# Mutating a minibinder against a bacterial acetyltransferase

The target was a putative colanic acid biosynthesis acetyltransferase from Methylococcaceae. Its site was a helical surface rich in leucine and aromatic side chains, faced by a 65-residue minibinder with three helices.

Target sequence: MSNDSFEIIPKSRLNGASFSFKNRLKRVLWGFANFLLFRFTPKPFHAWRVFILRCFGAKLGKHCHIYPKAIIWAPWNLEMHDHACLADNVICYSQAKIILYERAIVSQGAHLCTGSHDYNDPDFALFAKPIIIEKDAWICAEGFIGPGVTVSEGAVLGARAVTFKDLLAWHVYTGNPAQAIKQRQIKERC

Starting binder: SLPLSEEQQEAVLEMMIGIAELFIDEFGPEEFENIKEFFRAQVAAAVGSEERADRFMERVRRRLQ

The predicted pose of the binder on its target:
């Protein structure tokens, strides 16, 4: 298997086939369930939304907070550990696996983008690589995470920052492309 | 939005039955009684028919007996 972690095998547009029929059906049914049971629920109803996502194959730990306007491409590719959070309007583009570890926070409007197209392929083949957000990491509002990126423990991606590269543990990154600007120092509660 | 075809409505109904079954498996039939009217309302909105929503609720009831 190549070092690239493809979750979706690219297909020529001329040949038509891209996903299994089962995957396309699950996507359609998830669309209906999202509209009927998920998207318009009151914000405090996190346990209900967790239940619905588990019905569609998400692996979700205890006390996860998943807001109703979060956009989840494929719940069966989503894994969230205890106390992890997906805020409103997050684009959880789970064409490949997305894993949020304990207490990871993905703030409003952030984009977890596992998929892109190979612009060197004459058919613009789709590829997808997993995104891993380690424990205590924080993706601030409207931040962008590209395919295959690991956000290490305690790392912070600043508001509207963009990264296609891994972030170092306990560092704060900002800008596009994101660059480390300081180490994260969590103040002790007095 | 546009009305669902008969095939689309049946697919949505089967999905809703499946979710109801999973809910009852996890939380029990007493808890489903607390939310069954919400389920019915969503079915009615999706298929555009109170009659079909009532038939859905009867199908759920029979499958859970």
């Amino acid at each position: 298997m190549s070092n690239d972690s493809f979750e979706i095998i690219p297909k020529s547009r001329l040949n038509g086939a891209s996903f299994s029929f089962k995957n396309r059906l699950k996507r359609v049914l998830w669309g209906f369930a999202n509209f009927l049971l998920f998207r318009f629920t009151p914000k405090p109803f996190h346990a209900w939304r967790v239940f619905i996502l588990r019905c569609f194959g998400a692996k979700l730990g205890k006390h996860c907070h998943i807001y109703p306007k979060a956009i989840i491409w494929a719940p069966w590719n989503l894994e969230m550990h205890d106390h992890a959070c997906l805020a409103d309007n997050v684009i959880c583009y789970s064409q490949a696996k997305i894993i949020l570890y304990e207490r990871a926070i993905v703030s409003q409007g952030a984009h977890l983008c596992t998929g892109s197209h190979d612009y060197n392929d004459p058919d613009f083949a789709l590829f997808a690589k997993p995104i891993i957000i380690e424990k205590d990491a924080w993706i601030c509002a409207e931040g962008f995470i590209g395919p295959g990126v690991t956000v290490s423990e305690g790392a912070v991606l600043g508001a509207r920052a963009v990264t296609f590269k891994d972030l170092l543990a306990w560092h704060v990154y900002t800008g596009n492309p994101a660059q480390a600007i300081k180490q994260r120092q969590i103040k002790e509660r007095c | 939005s546009l009305p669902l075809s008969e095939e689309q409505q049946e697919a949505v109904l089967e999905m809703m039955i499946g979710i109801a079954e999973l809910f009852i498996d996890e939380f029990g039939p007493e808890e489903f009684e607390n939310i069954k009217e919400f389920f019915r309302a969503q079915v009615a909105a999706a298929v555009g028919s109170e009659e079909r929503a009532d038939r859905f609720m009867e199908r759920v009831r029979r499958r859970l007996q």

All structures and binding effects here were predicted from modelled interfaces, not measured. A script chose the mutations, and each trial was compared with the parent sequence, meaning the best design up to that point.

## Trial 1: M15R/M16S

Both methionines sat in the binder's first helix. M15 touched the target's L29, F32, A33 and F56, while M16 touched its L37. The predicted interface for M15R/M16S was far worse than the parent's, and the pair was dropped.

The variant could not be placed reliably on the target. A charge and a small hydroxyl were probably poor substitutes on this oily surface, though their effects could not be separated.

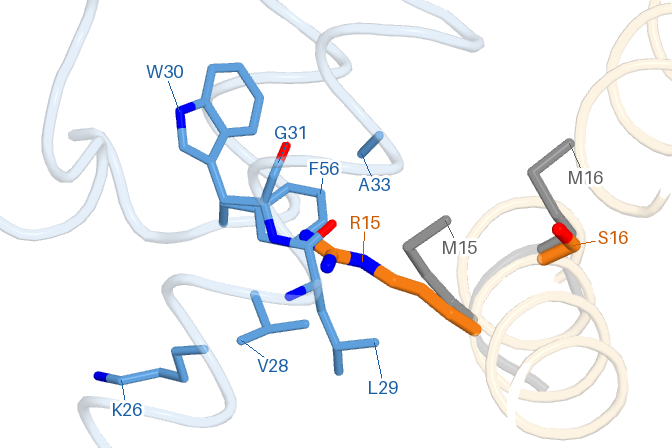
M15R/M16S overlaid on the parent's pose near target L29, A33 and F56, with old side chains gray, new ones orange and target residues blue. Here and below, any dashes link polar atoms that lie close in one sampled model; the text goes by what most predictions agree on, which may be fewer bonds.

## Trial 2: L22A/Q42R

The binder's L22, in helix 1, lay against target F51 and C55, and Q42, in helix 2, against target L36. In the model, L22A/Q42R looked like a better binder and became the parent sequence.

A22 kept only the F51 contact. R42 still touched L36, hydrogen-bonded to its backbone and also reached L37. Arginine may suit this spot because its long stem can rest on leucines while its tip finds a polar partner, but either mutation could have supplied the gain.

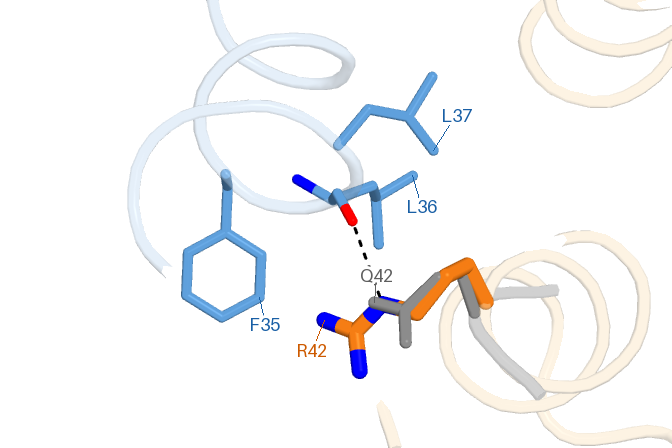
Q42R beside target F35, L36 and L37.

## Trial 3: M57L

M57, in the binder's third helix, had no lasting contact with the target. M57L was predicted to boost binding and was carried forward.

L57 stayed off the interface too, so contacts did not explain the gain. Leucine might have steadied the binder's own fold.

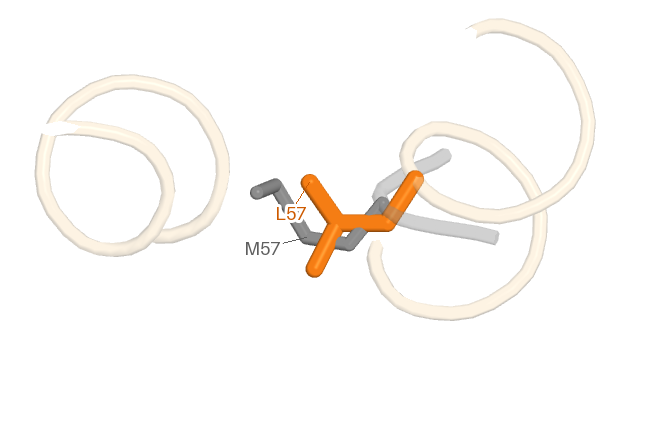
M57L, with no target residue near enough to draw.

## Trial 4: I19F/F38V

The binder's I19 nestled among target L37, F51, C55 and F56, and F38, in helix 2, touched L37 and W48. The modelled interface for I19F/F38V came out far worse than the parent's, so neither mutation was kept.

No dependable pose emerged. Both positions stayed hydrophobic, which suggested a problem of shape: a ring could have crowded position 19, or valine could have left a gap at 38.

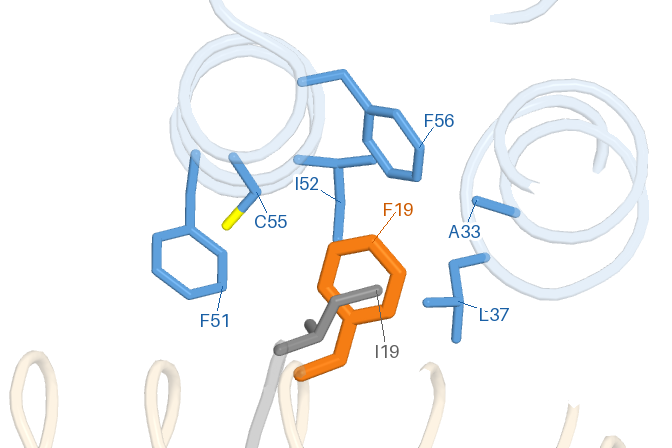
I19F among target L37, F51, C55 and F56.

## Trial 5: A22L/A46S

This trial restored the binder's original leucine at 22, where alanine touched target F51, and changed A46, which rested on target L36. The variant looked like a much weaker binder in the prediction and was set aside.

Its position on the target was uncertain. Leucine had fitted in the starting design, which cast some suspicion on serine's hydroxyl beside L36, but A46S was not tested alone.

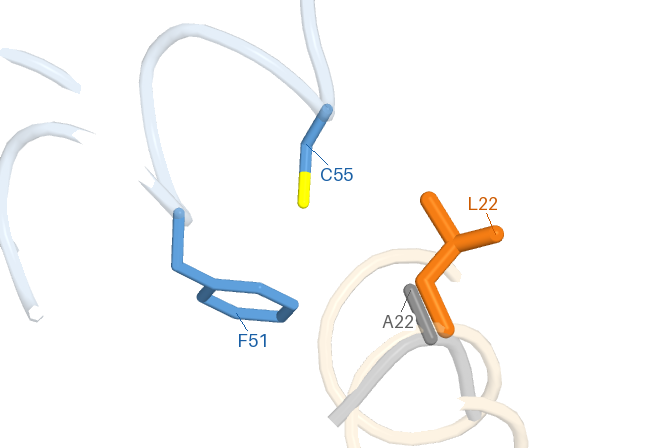
A22L next to target F51 and C55.

## Trial 6: M15D

In the parent, binder M15 touched target L29, A33 and F56. M15D sharply reduced predicted binding, so methionine stayed.

The model found no convincing pose, and this time a single mutation was responsible. Aspartate is short and costly to strip of water. Together with trial 1, the result suggested that this nonpolar patch disfavored charge.

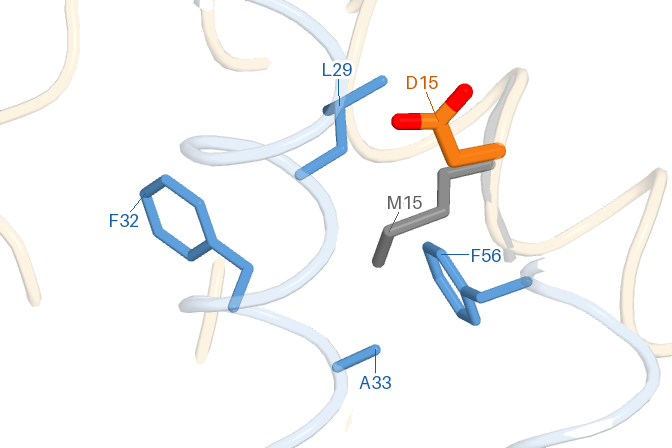
M15D overlaid on the parent's pose near target L29, F32, A33 and F56.

## Trial 7: R40Y

R40 belonged to the binder's second helix but made no regular target contact. The computed interface for R40Y was worse than the parent's, and arginine was retained.

Y40 did not engage the target either, leaving no explanation in the contacts. Arginine may simply have served the helix better.

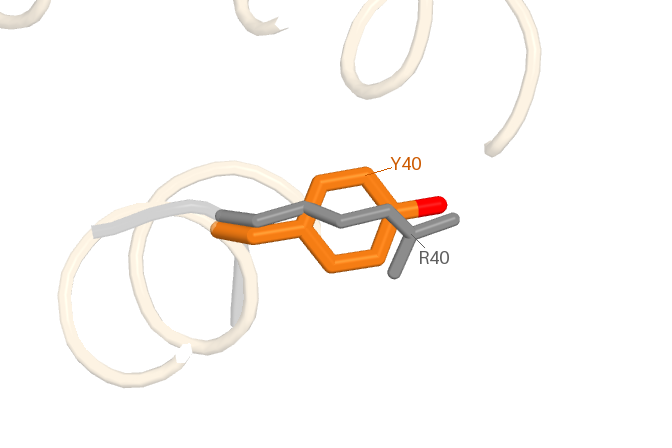
R40Y, with no target residue within drawing range.

## Trial 8: D25Y

D25, in the binder's first helix, also lacked a consistent target contact. D25Y looked like neither a better nor a worse binder in the model, and the parent stood.

The tyrosine found no stable partner on the target, which probably explained why so large a chemical change mattered so little.

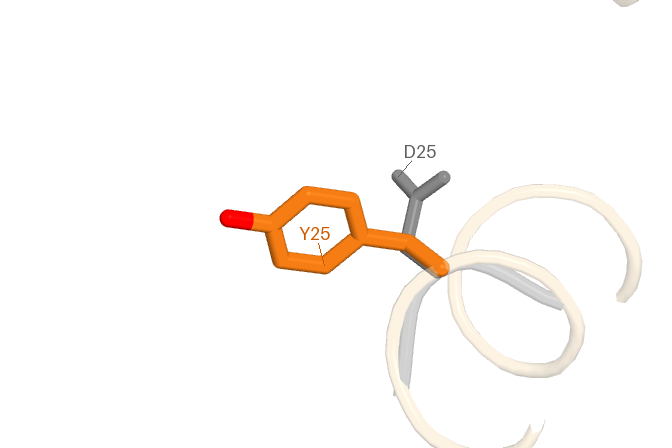
D25Y, with no target residue close enough to show.

## Trial 9: F23L/A46N

The binder's F23, in helix 1, lay against target W48 and F51, and A46 against L36. F23L/A46N was predicted to cut binding greatly and was discarded.

The binding arrangement became uncertain. Leucine offered less surface to the two target rings, while asparagine put a polar amide beside L36. Either could have hurt.

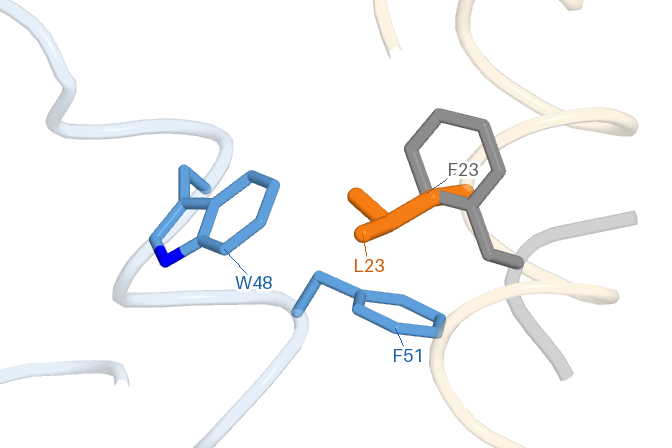
F23L beside target W48 and F51.

## Trial 10: I19H/A22L

Binder I19 contacted target L37, F51, C55 and F56, with A22 sharing F51 one turn along. The predicted interface for I19H/A22L was far poorer than the parent's, and both were left behind.

There was no trustworthy pose. Histidine, like phenylalanine earlier, may have been the wrong shape for position 19, and it added polarity. However, A22L had now appeared in two losing pairs and could not be cleared.

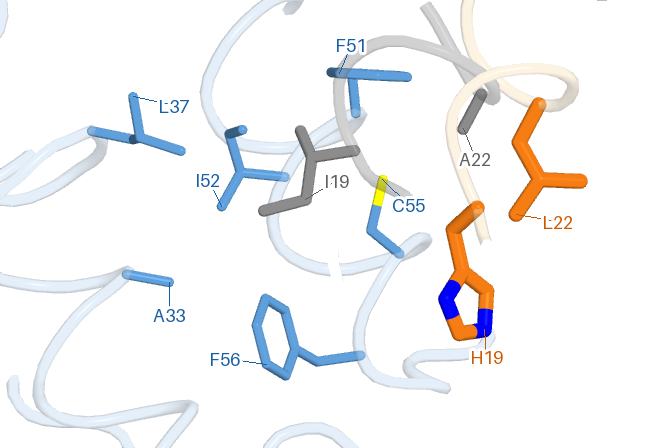
I19H/A22L overlaid on the parent's pose near target L37, F51, C55 and F56.

## Trial 11: A11P/F23N

A11, in the binder's first helix, only grazed target L29, whereas F23 leaned on W48 and F51. The modelled A11P/F23N variant looked like a far worse binder and was not kept.

It had no well-defined placement. Proline could have disrupted the helix, and asparagine removed a ring from an aromatic cluster.

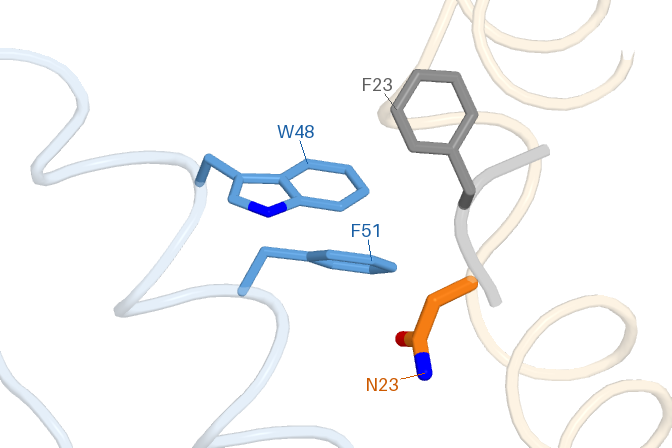
F23N overlaid on the parent's pose beside target W48 and F51.

## Trial 12: F23L/F27H

The binder's F23 and F27 both touched target F51, with F23 also reaching W48. F23L/F27H lowered predicted binding by a wide margin, leaving the parent unchanged.

Again the pose was unresolved. Every variant lacking F23 had fared badly, consistent with a need for its ring, although each carried a second mutation. Here that was a more polar ring beside F51.

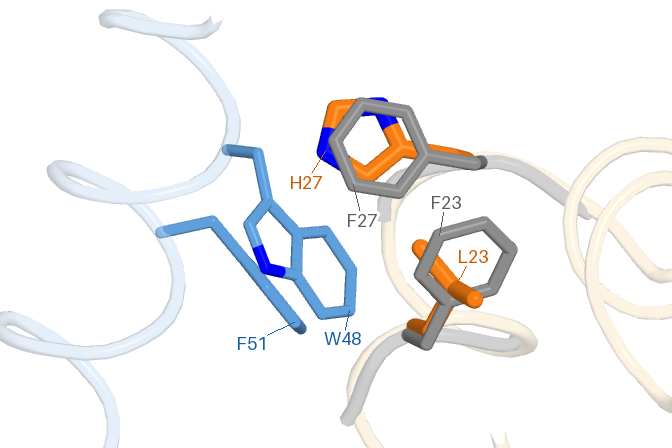
F23L/F27H next to target W48 and F51.

## Trial 13: A11G

This mutation removed the methyl group of binder A11, which brushed target L29. The computed interface for A11G was far worse than the parent's, so alanine remained.

G11 still brushed L29, and contacts alone did not account for the drop. Glycine, like proline, tends to destabilize helices, so alanine may have been supporting the helix that carried much of the interface.

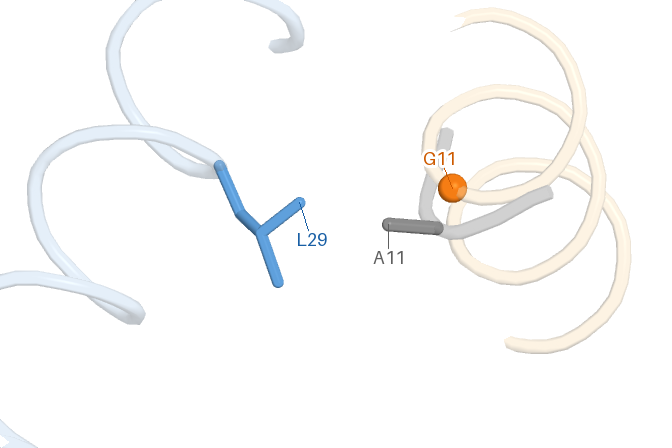
A11G near target L29.

## Trial 14: L4R/A45L

L4, in the binder's opening loop, touched target F32, while A45, in helix 2, had no persistent target contact. L4R/A45L looked like a far better binder in the prediction and became the parent sequence.

The pose shifted. R4 no longer held onto the target, and L45 touched L36 only lightly. Elsewhere, binder L2 met target F35, and binder P3 and Q8 met F32. The gain plausibly came from this repacking, though neither mutation could be credited alone.

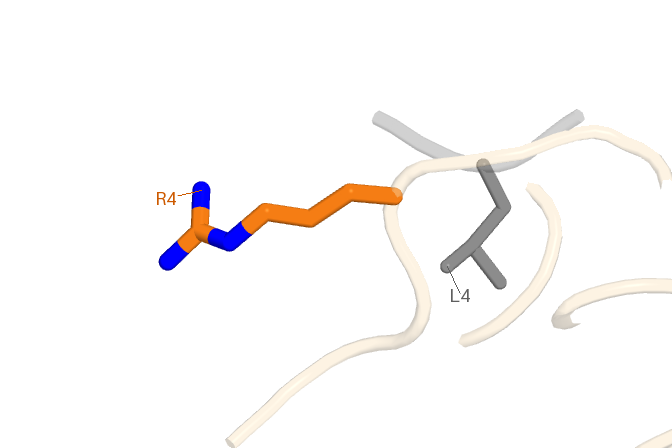
L4R with the two binders superimposed and no target residue near enough to draw.

## Trial 15: F27Y/R42E

Binder F27 touched target F51, while R42 lay against L37 and hydrogen-bonded to the L36 backbone. F27Y/R42E was predicted to weaken binding severely and was rejected.

The model could not settle on a pose. Glutamate cannot normally donate a hydrogen bond to a backbone carbonyl as arginine can, and tyrosine's hydroxyl may also have been unwelcome near F51.

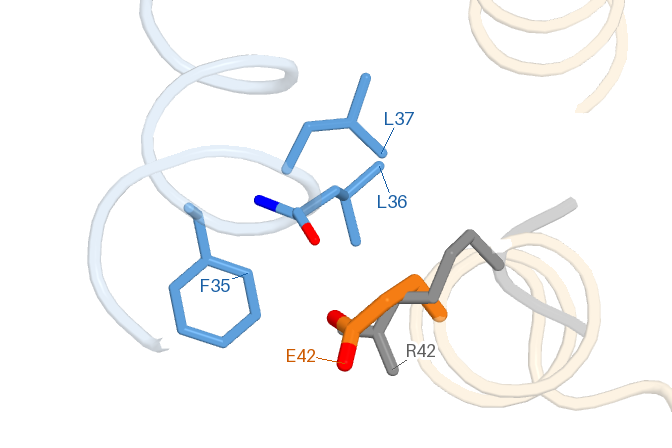
R42E beside target F35, L36 and L37.

## What the target wants

The best design came from trial 14 and carried L4R/L22A/Q42R/A45L/M57L. Its interface was modelled with confidence, and its predicted binding was far better than the start's.

Final binder: SLPRSEEQQEAVLEMMIGIAEAFIDEFGPEEFENIKEFFRARVALAVGSEERADRFLERVRRRLQ

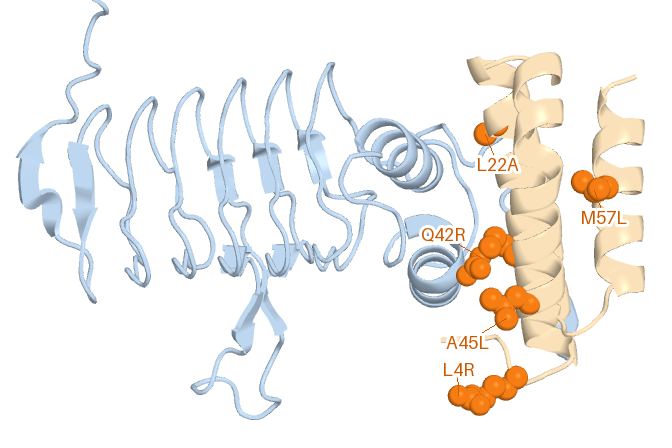
The final complex, with the target pale blue, the binder pale orange and side chains changed from the start as orange spheres.

The predictions favored a hydrophobic, closely fitted face on the binder's first two helices. In helix 1, that meant flexible, uncharged M15 against target L29, A33 and F56, M16 against L37, and branched I19 among L37, F51, C55 and F56. Binder F23, F27, I35, F38 and F39 supplied large nonpolar surfaces around target W48 and F51.

Small residues completed the fit: binder A11 by target F6, A22 by F51 and A46 by L36. Binder R42 provided a hydrogen bond to the L36 backbone, while L2, P3, Q8 and V12 covered target F32 and F35.

The clearest things to avoid were aspartate at binder position 15 and glycine at 11. Paired mutations argued more tentatively against rings at 19, smaller residues at 23 or 38, polar groups at 16, 27 or 46, and an acid at 42. Away from the interface, the predictions preferred leucine at 57 and arginine at 40.